# Antibody Fv variants against a Sutterellaceae antitoxin

The target is a ribbon-helix-helix domain protein from Sutterellaceae, the antitoxin component of a toxin-antitoxin system.

Target sequence: MRRDLVTQVIVEWADGEVDNFATPFEAERYINAMLDELDVPTRAWLEDMAGNKKWDYDIVEDDDGVIRLID

Starting Fv, with VH and VL each numbered sequentially: VH: EVQLVQSGAEVKKPGSSVKVSCKASGGNFRKSTFSWVRQAPGQGLEWMGAIMVKIDFINYAQKFQGRVTITADESTSTAYMELSSLRSEDTAVYYCARRGTREEPGTYWGQGTLVTVSS VL: NFMLTQPHSVSESPGKTVTISCTRSSGSIGSYQVQWYQQRPGSAPTTVIYETNKRPSGVPDRFSGSIDSSSNSASLTISGLKTEDEADYYCQSFDTVLNAKVFGGGTKLTVL

Computed backbone of the complex, before any changes:
């Protein structure tokens, strides 16, 4: 049972791998750490505890070249 | 070319812990994600968790939360998985796996480490 | 959480085609990409399909993957069967509730 979380951030990569994170900030840290080895993820979205998609994030690159998740 | 070489087989008593190592050569250890998957005799594959080395970001499968600890040592290019409070049903081959890259997609596995838990 | 159900075993003759199913018990099979692994006896698994229908370098094009939303299943199809294809095959998806990759139970392919 997930005690303090009602949602998760899901990231899907071009290779079909999926990662989950408690917050979009954690997801951004991971994404930017992986950019040397992986392409930018194809999708990112928020899911509730039952696995229902709530909304999509836009995946954008800011002026400093950092990948951000924008709702 | 990345190779993953795991530590040797171990025999453990119930209630003890085991720590399996996975030494990587080639590739970029710091910027890699390593996962651990086990396979009980005659059974299928079971994912345990993963670590992204650079940021020390660790995900554990819910089933193993509280019993498994996954770590990495950049100075030796070695990932570790420690499983505590061992029981007979933990007898399995334990695999480490490195996530593929944009140029080489898929999953790349170590040779496996047999851990036998017997009284 | 959900299960991925595969037939326990399948068999077919060299040169023929086999399809291995992977049925998701709850939620949509299409929610996440499906990977397929081949495991020969005594060896670690290797990827034969990623992103539902793509092959890593070195995997012959006679291996293909697909999804069928009406049966809520993924399929691995191996055409032109060869004796070296004899192995266990596992599908894999993702379960956010269990925070885990989920593997199917595995299918033993025998090439007669």
């Amino acid at each position: 049972m997930r005690r303090d979380l009602v949602t998760q951030v899901i990231v899907e990569w071009a290779d079909g791998e999926v990662d989950n994170f408690a917050t979009p900030f954690e997801a951004e840290r991971y994404i930017n750490a992986m950019l040397d080895e992986l392409d930018v993820p194809t999708r990112a979205w928020l899911e509730d505890m039952a696995g229902n998609k709530k909304w999509d994030y836009d995946i954008v690159e800011d002026d400093d070249g950092v990948i951000r998740l924008i709702d | 070319e990345v190779q993953l070489v795991q530590s040797g087989a171990e025999v453990k008593k119930p209630g003890s812990s085991v720590k399996v190592s996975c030494k990587a050569s080639g590739g970029n250890f710091r910027k890699s994600t390593f996962s651990w998957v086990r396979q009980a005799p005659g059974q299928g594959l079971e994912w345990m968790g993963a670590i992204m080395v650079k940021i020390d970001f660790i995900n554990y499968a819910q089933k193993f939360q509280g019993r498994v600890t996954i770590t990495a040592d950049e100075s030796t290019s070695t990932a570790y998985m420690e499983l505590s409070s061992l029981r007979s049903e933990d007898t399995a081959v334990y695999y480490c796996a490195r996530r593929g890259t944009r140029e080489e997609p898929g999953t790349y596995w170590g040779q496996g480490t047999l851990v036998t838990v017997s009284s | 959480n959900f299960m991925l159900t595969q037939p326990h075993s399948v068999s077919e003759s060299p040169g023929k085609t086999v399809t291995i199913s992977c049925t998701r018990s709850s939620g949509s099979i299409g929610s996440y990409q499906v990977q397929w692994y081949q495991q020969r006896p005594g060896s670690a698994p290797t990827t034969v399909i990623y992103e539902t229908n793509k092959r890593p370098s070195g995997v012959p094009d006679r291996f293909s993957g697909s999804i069928d939303s009406s049966s809520n299943s993924a399929s691995l199809t191996i055409s032109g069967l060869k004796t070296e294809d004899e192995a266990d095959y596992y599908c894999q998806s993702f379960d956010t509730v269990l925070n885990a990759k989920v593997f199917g139970g595995g299918t033993k392919l025998t090439v007669l």

All structures and effects on binding are computational predictions, not measurements.

## 1. VH T107L

VH T107, in CDR-H3, only grazes target E17. With leucine in its place, predicted binding improves relative to the starting design, and the variant becomes the current lead. L107 makes the same marginal contact, so the contacts do not explain the gain.

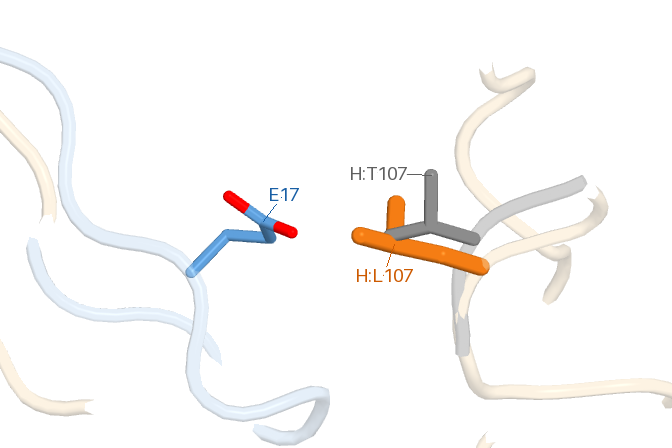
VH T107L beside target E17, with the old side chain in gray, the new one in orange and the target in blue. Each close-up shows one of several predicted models, with close polar atoms joined by dashes; the description keeps to bonds found in a majority of the models.

## 2. VH T101M

VH T101, also in CDR-H3, lightly touches target E37 and L38. Modelled with the target, the methionine variant appears to be a far weaker binder than the current lead and is discarded. It has no reliable binding pose, possibly because the longer side chain does not fit here.

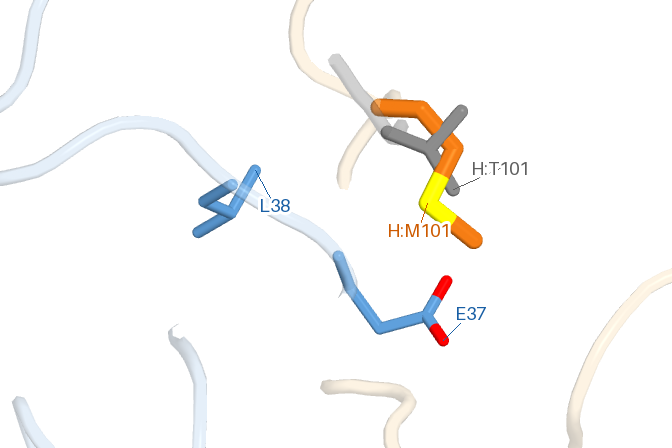
VH T101M with target E37 and L38.

## 3. VH M52E

VH M52, in CDR-H2, rests against Y30, A33 and M34 of the target helix. The model estimates that glutamate here greatly diminishes binding, so methionine stays. The complex cannot be placed with confidence. A negative charge is probably costly on this largely nonpolar patch of an acidic target.

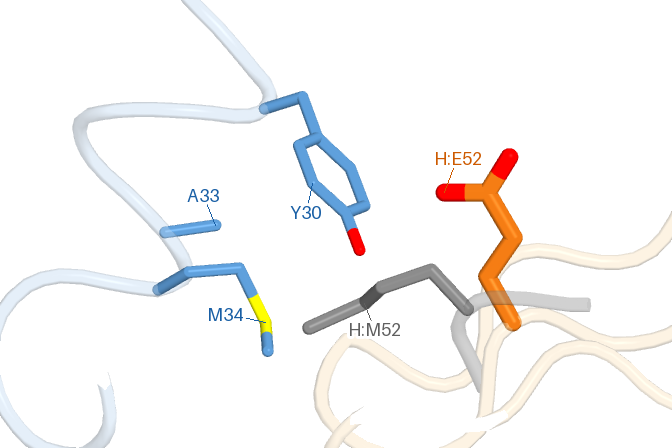
VH M52E with target Y30, A33 and M34.

## 4. VL K101Y

VL K101, in CDR-L3, forms a salt bridge with target E17. The tyrosine variant is dropped, as it is predicted to bind far worse. No dependable pose emerges, but a neutral ring cannot form the salt bridge, which suggests that the charge pair matters.

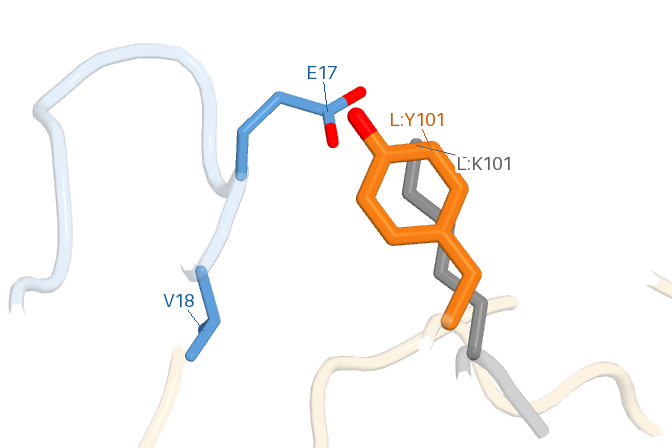
VL K101Y laid onto the current lead's pose, with target E17 and V18.

## 5. VH I58D

VH I58 lies in CDR-H2 and has no consistent contact with the target. Aspartate here is expected to weaken the complex severely and is not kept. The pose becomes uncertain. Direct contacts offer no explanation, although the edit may disturb the packing that supports the loop.

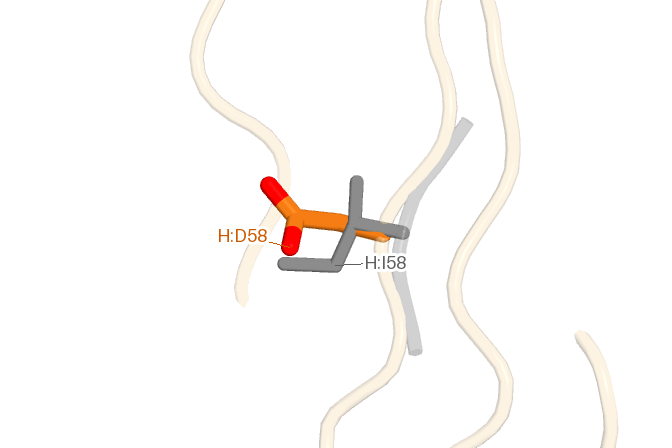
VH I58D, with no target residue near enough to draw.

## 6. VH N59M

VH N59, in CDR-H2, hydrogen bonds to both the backbone and the side chain of target N20. With methionine, predicted binding is much weaker than in the current lead, which stands. The model finds no convincing pose. Methionine lacks the amide that makes those bonds, a plausible cause of the loss.

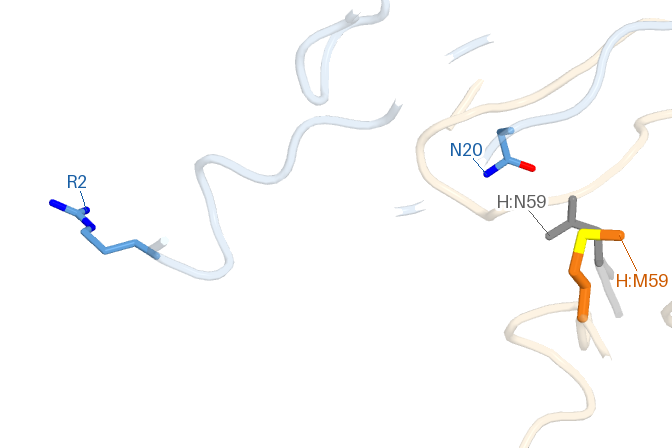
VH N59M with target R2 and N20.

## 7. VH I55L

VH I55, in CDR-H2, sits against target R29, Y30 and A33. In the modelled complex, the leucine variant seems to bind about equally well, and the current lead is retained.

L55 contacts the same residues, so a similar hydrophobic side chain appears sufficient. Elsewhere, VH K31 stops packing against target D36, and hydrogen bonds from VH N59 to the target N20 backbone and from VH R99 to target Y30 disappear, at no evident net cost.

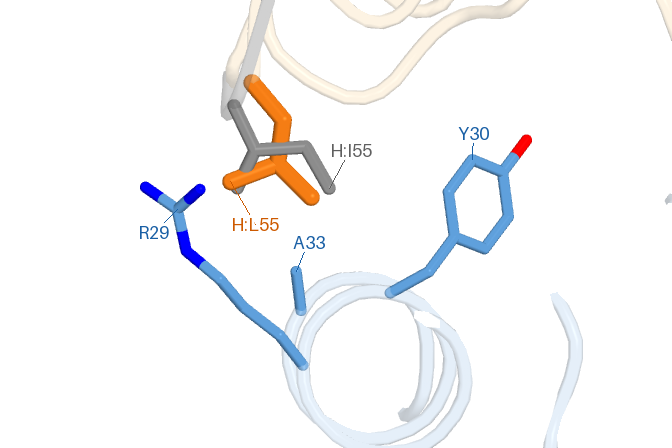
VH I55L with target R29, Y30 and A33.

## 8. VL Q33S

VL Q33, in CDR-L1, lies against target E12 and G16. The model estimates that serine boosts binding, and the edit joins VH T107L in the current lead.

S33 hydrogen bonds to target E12 through both its backbone and its hydroxyl, and also bonds to the backbone of target G16. VH R98 gains a salt bridge with target E37. The short polar side chain probably lets the loop settle closer to the target strands.

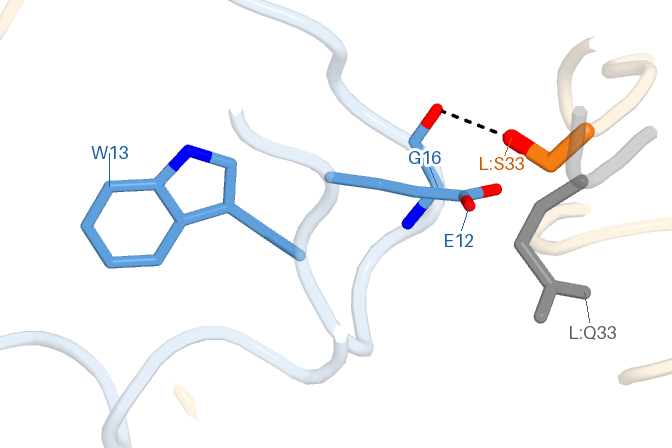
VL Q33S with target E12, W13 and G16.

## 9. VH N59L and VH G100Y

VH N59 hydrogen bonds to target N20, while VH G100, in CDR-H3, just brushes target L38. The variant with leucine and tyrosine at these positions is rejected, with far worse predicted binding and no trustworthy pose. Leucine removes the amide, as methionine does, and tyrosine may crowd the loop, but the two effects cannot be separated.

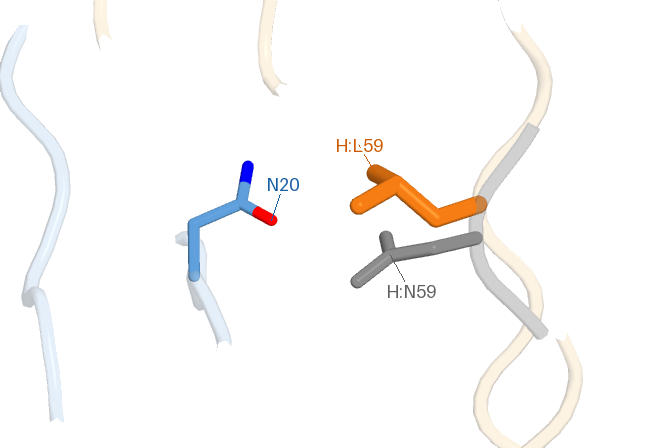
VH N59L laid onto the current lead's pose, with target N20.

## 10. VL T96Q

VL T96, in CDR-L3, contacts target I10 and E47, hydrogen bonds to that glutamate, and bonds through its backbone to target Q8. Glutamine is expected to weaken the complex greatly, so threonine remains.

Q96 bonds to target Q8 and the target M49 backbone but gives up the I10 and E47 contacts. VL S31 also loses its backbone bond to target R43, and VL V97 leaves target A50. The longer side chain seems to disrupt a close fit that its new bonds cannot replace.

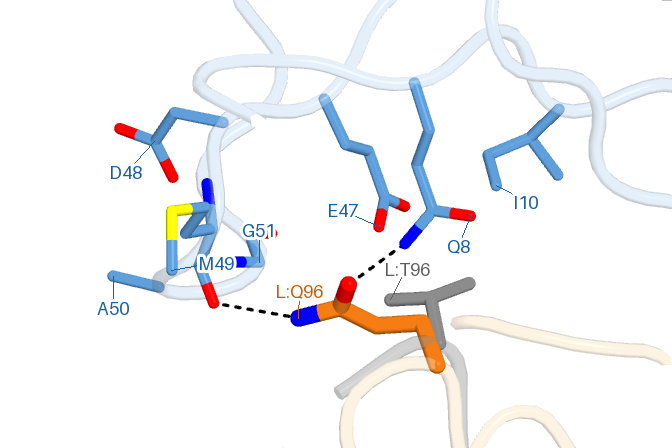
VL T96Q with target Q8, I10, E47, M49 and A50.

## 11. VL E51I and VL K54M

In CDR-L2, VL E51 lies against target A14 and G16, and VL K54 skims A14. With isoleucine and methionine, respectively, computed binding is weakened relative to the current lead, and neither edit is kept.

I51 adds contact with target D15, while M54 has no stable partner. VL Q35 loses its packing and hydrogen bond with target G16, and the salt bridge from VH R98 to target E37 breaks. These losses may outweigh the added packing, though neither edit can be singled out.

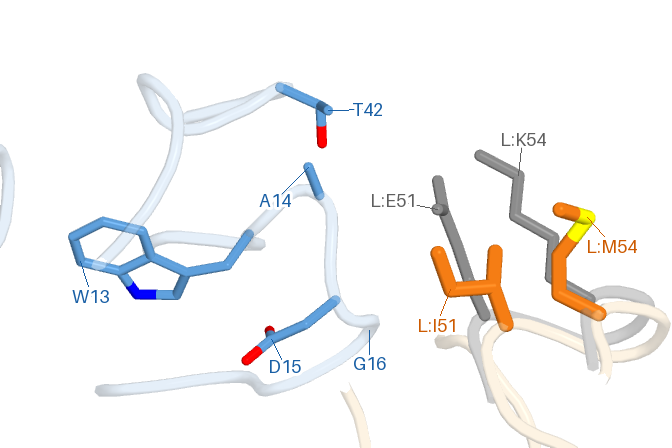
VL E51I and VL K54M with target A14, D15 and G16.

## 12. VH K31H and VL F94W

VH K31, in CDR-H1, contacts target D36 and forms a salt bridge with it. VL F94, in CDR-L3, rests on target V18 and N20. Modelled with histidine and tryptophan at these sites, the variant appears to be a much weaker binder and is set aside. Its pose is unresolved. The lost charge, the larger ring or both could be responsible.

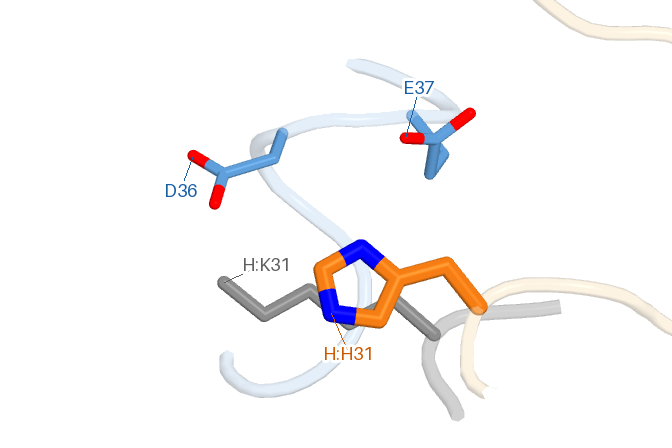
VH K31H with target D36 and E37.

## 13. VH R99H

VH R99, in CDR-H3, forms salt bridges with target D15 and D19, hydrogen bonds to target Y30, and lies against target W13, E17 and L38. The model estimates that histidine sharply diminishes binding, so arginine stays. No reliable complex is obtained. Histidine is shorter and mostly neutral, and probably cannot engage both aspartates.

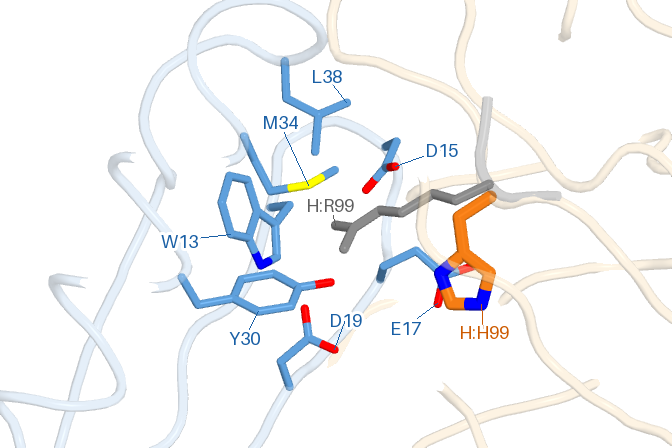
VH R99H laid onto the current lead's pose, with target W13, D15, E17, D19, Y30 and L38.

## 14. VH I55T

VH I55 contacts target R29, Y30 and A33, and its backbone hydrogen bonds to R29. The threonine variant is dropped because its predicted binding is far worse.

T55 only grazes target Y30. VH R99 gains packing against target D15, but VH T33 loses its bond to target Y30, and VH K31 and M52 lose packing against target D36 and A33, respectively. Since leucine is tolerated, the position probably needs more hydrophobic bulk than threonine offers.

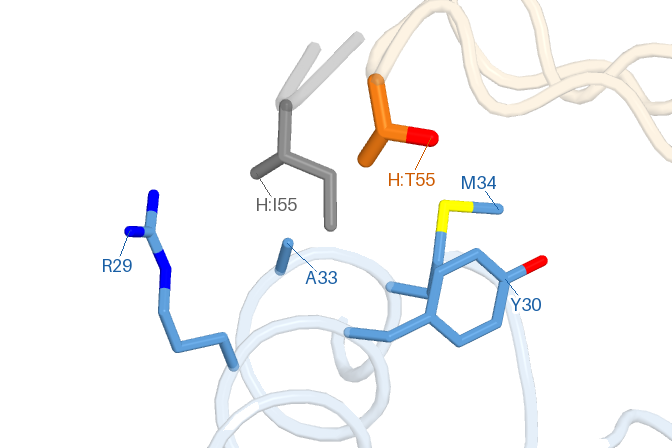
VH I55T with target R29, Y30, A33 and M34.

## 15. VH K54L and VH R102K

VH K54, in CDR-H2, scarcely reaches target A33. VH R102, in CDR-H3, hydrogen bonds to the backbone of target L35, D36 and L38 and shares a main-chain bond with target E37. It also contacts target L38 and D39, forming a salt bridge with the latter. Together, K54L and R102K are expected to strengthen the complex, and both enter the current lead.

VH L54 settles against target Y30 and M34. VH K102 keeps the main-chain bond and contacts target E37, L38 and D39, without arginine's other bonds. VH K31 gains a bond to the target A33 backbone and contact with M34, VH M52 trades target A33 and M34 for F21, and VH T33 loses its bond to target Y30. Better hydrophobic coverage of the helix may explain the gain, but neither edit is tested alone.

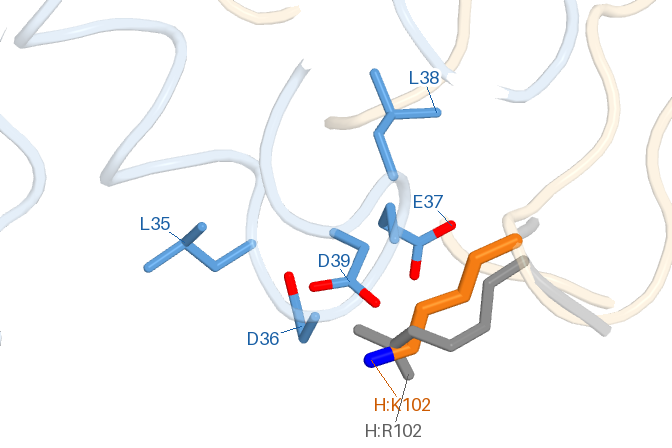
VH R102K with target L35, D36, E37, L38 and D39.

## 16. VH L54I

VH L54 now lies against target Y30 and M34. With isoleucine, predicted binding is weaker than in the current lead, so leucine is retained. I54 touches the same residues, leaving the difference unexplained by contacts. Branching nearer the backbone may suit the loop less well.

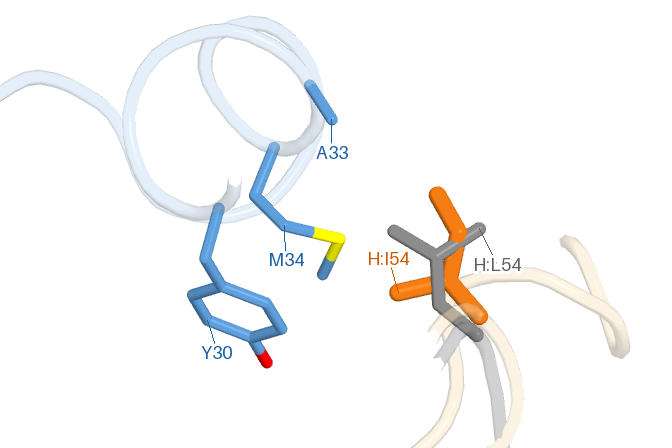
VH L54I with target Y30, A33 and M34.

## 17. VH M52K and VL F94D

VH M52 contacts target F21 and Y30, and VL F94 contacts target V18. Modelled with lysine and aspartate, respectively, the variant seems about the same as a binder, and the current lead is unchanged.

VH K52 keeps both contacts and adds a salt bridge with target D19. VL D94 still touches target V18 but sits near the like charge of target E17. Other contacts shift: VH N59 gains a bond to target N20, for example, while VH L54 leaves target M34. A favorable charge pair may offset an unfavorable one, although the edits are not separated.

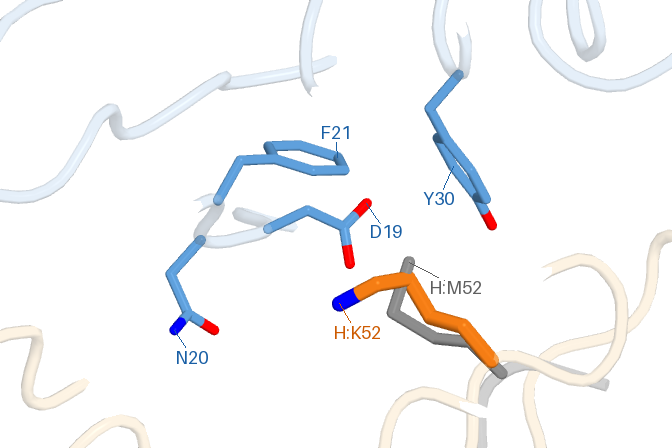
VH M52K with target D19, N20, F21 and Y30.

## Final design and target preferences

The best design overall is variant 15, which carries VH K54L, R102K and T107L together with VL Q33S. Its interface is modelled with confidence, and it is predicted to bind far better than the starting design.

Final Fv: VH: EVQLVQSGAEVKKPGSSVKVSCKASGGNFRKSTFSWVRQAPGQGLEWMGAIMVLIDFINYAQKFQGRVTITADESTSTAYMELSSLRSEDTAVYYCARRGTKEEPGLYWGQGTLVTVSS VL: NFMLTQPHSVSESPGKTVTISCTRSSGSIGSYSVQWYQQRPGSAPTTVIYETNKRPSGVPDRFSGSIDSSSNSASLTISGLKTEDEADYYCQSFDTVLNAKVFGGGTKLTVL

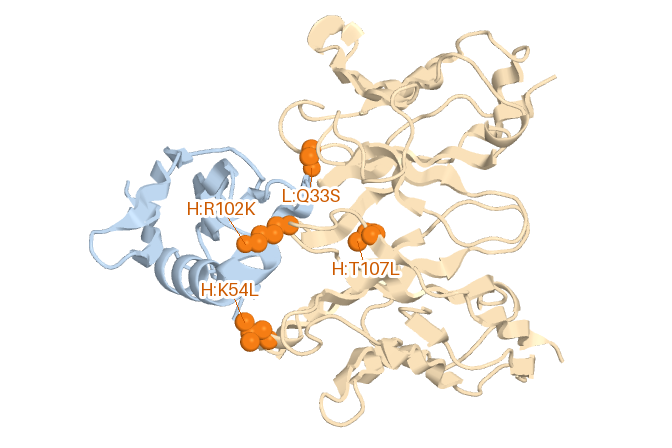
The whole final complex, with the target in pale blue, the binder in pale orange and side chains that differ from the start as orange spheres.

The predictions favor positive side chains opposite the target's acidic residues. VH R99 pairs with target D15 and D19, and VL K101 with target E17. VH K31 pairs with target D36, though its contribution is not isolated.

Around target Y30 and M34, they favor sizeable aliphatic side chains in CDR-H2: leucine at VH 54, isoleucine or leucine at VH 55, and methionine at VH 52, where lysine is also tolerated alongside VL F94D. Along the target strands, they favor small hydrogen-bonding residues, namely VL S33 near target G16 and VL T96 near target I10 and E47. Asparagine is preferred at VH 59, although its bond to target N20 is absent from the final model.

The predictions argue against removing the positive charge at VH 99 or VL 101, placing acidic residues at VH 52 or 58, using a small polar residue at VH 55, and lengthening the threonines at VH 101 or VL 96.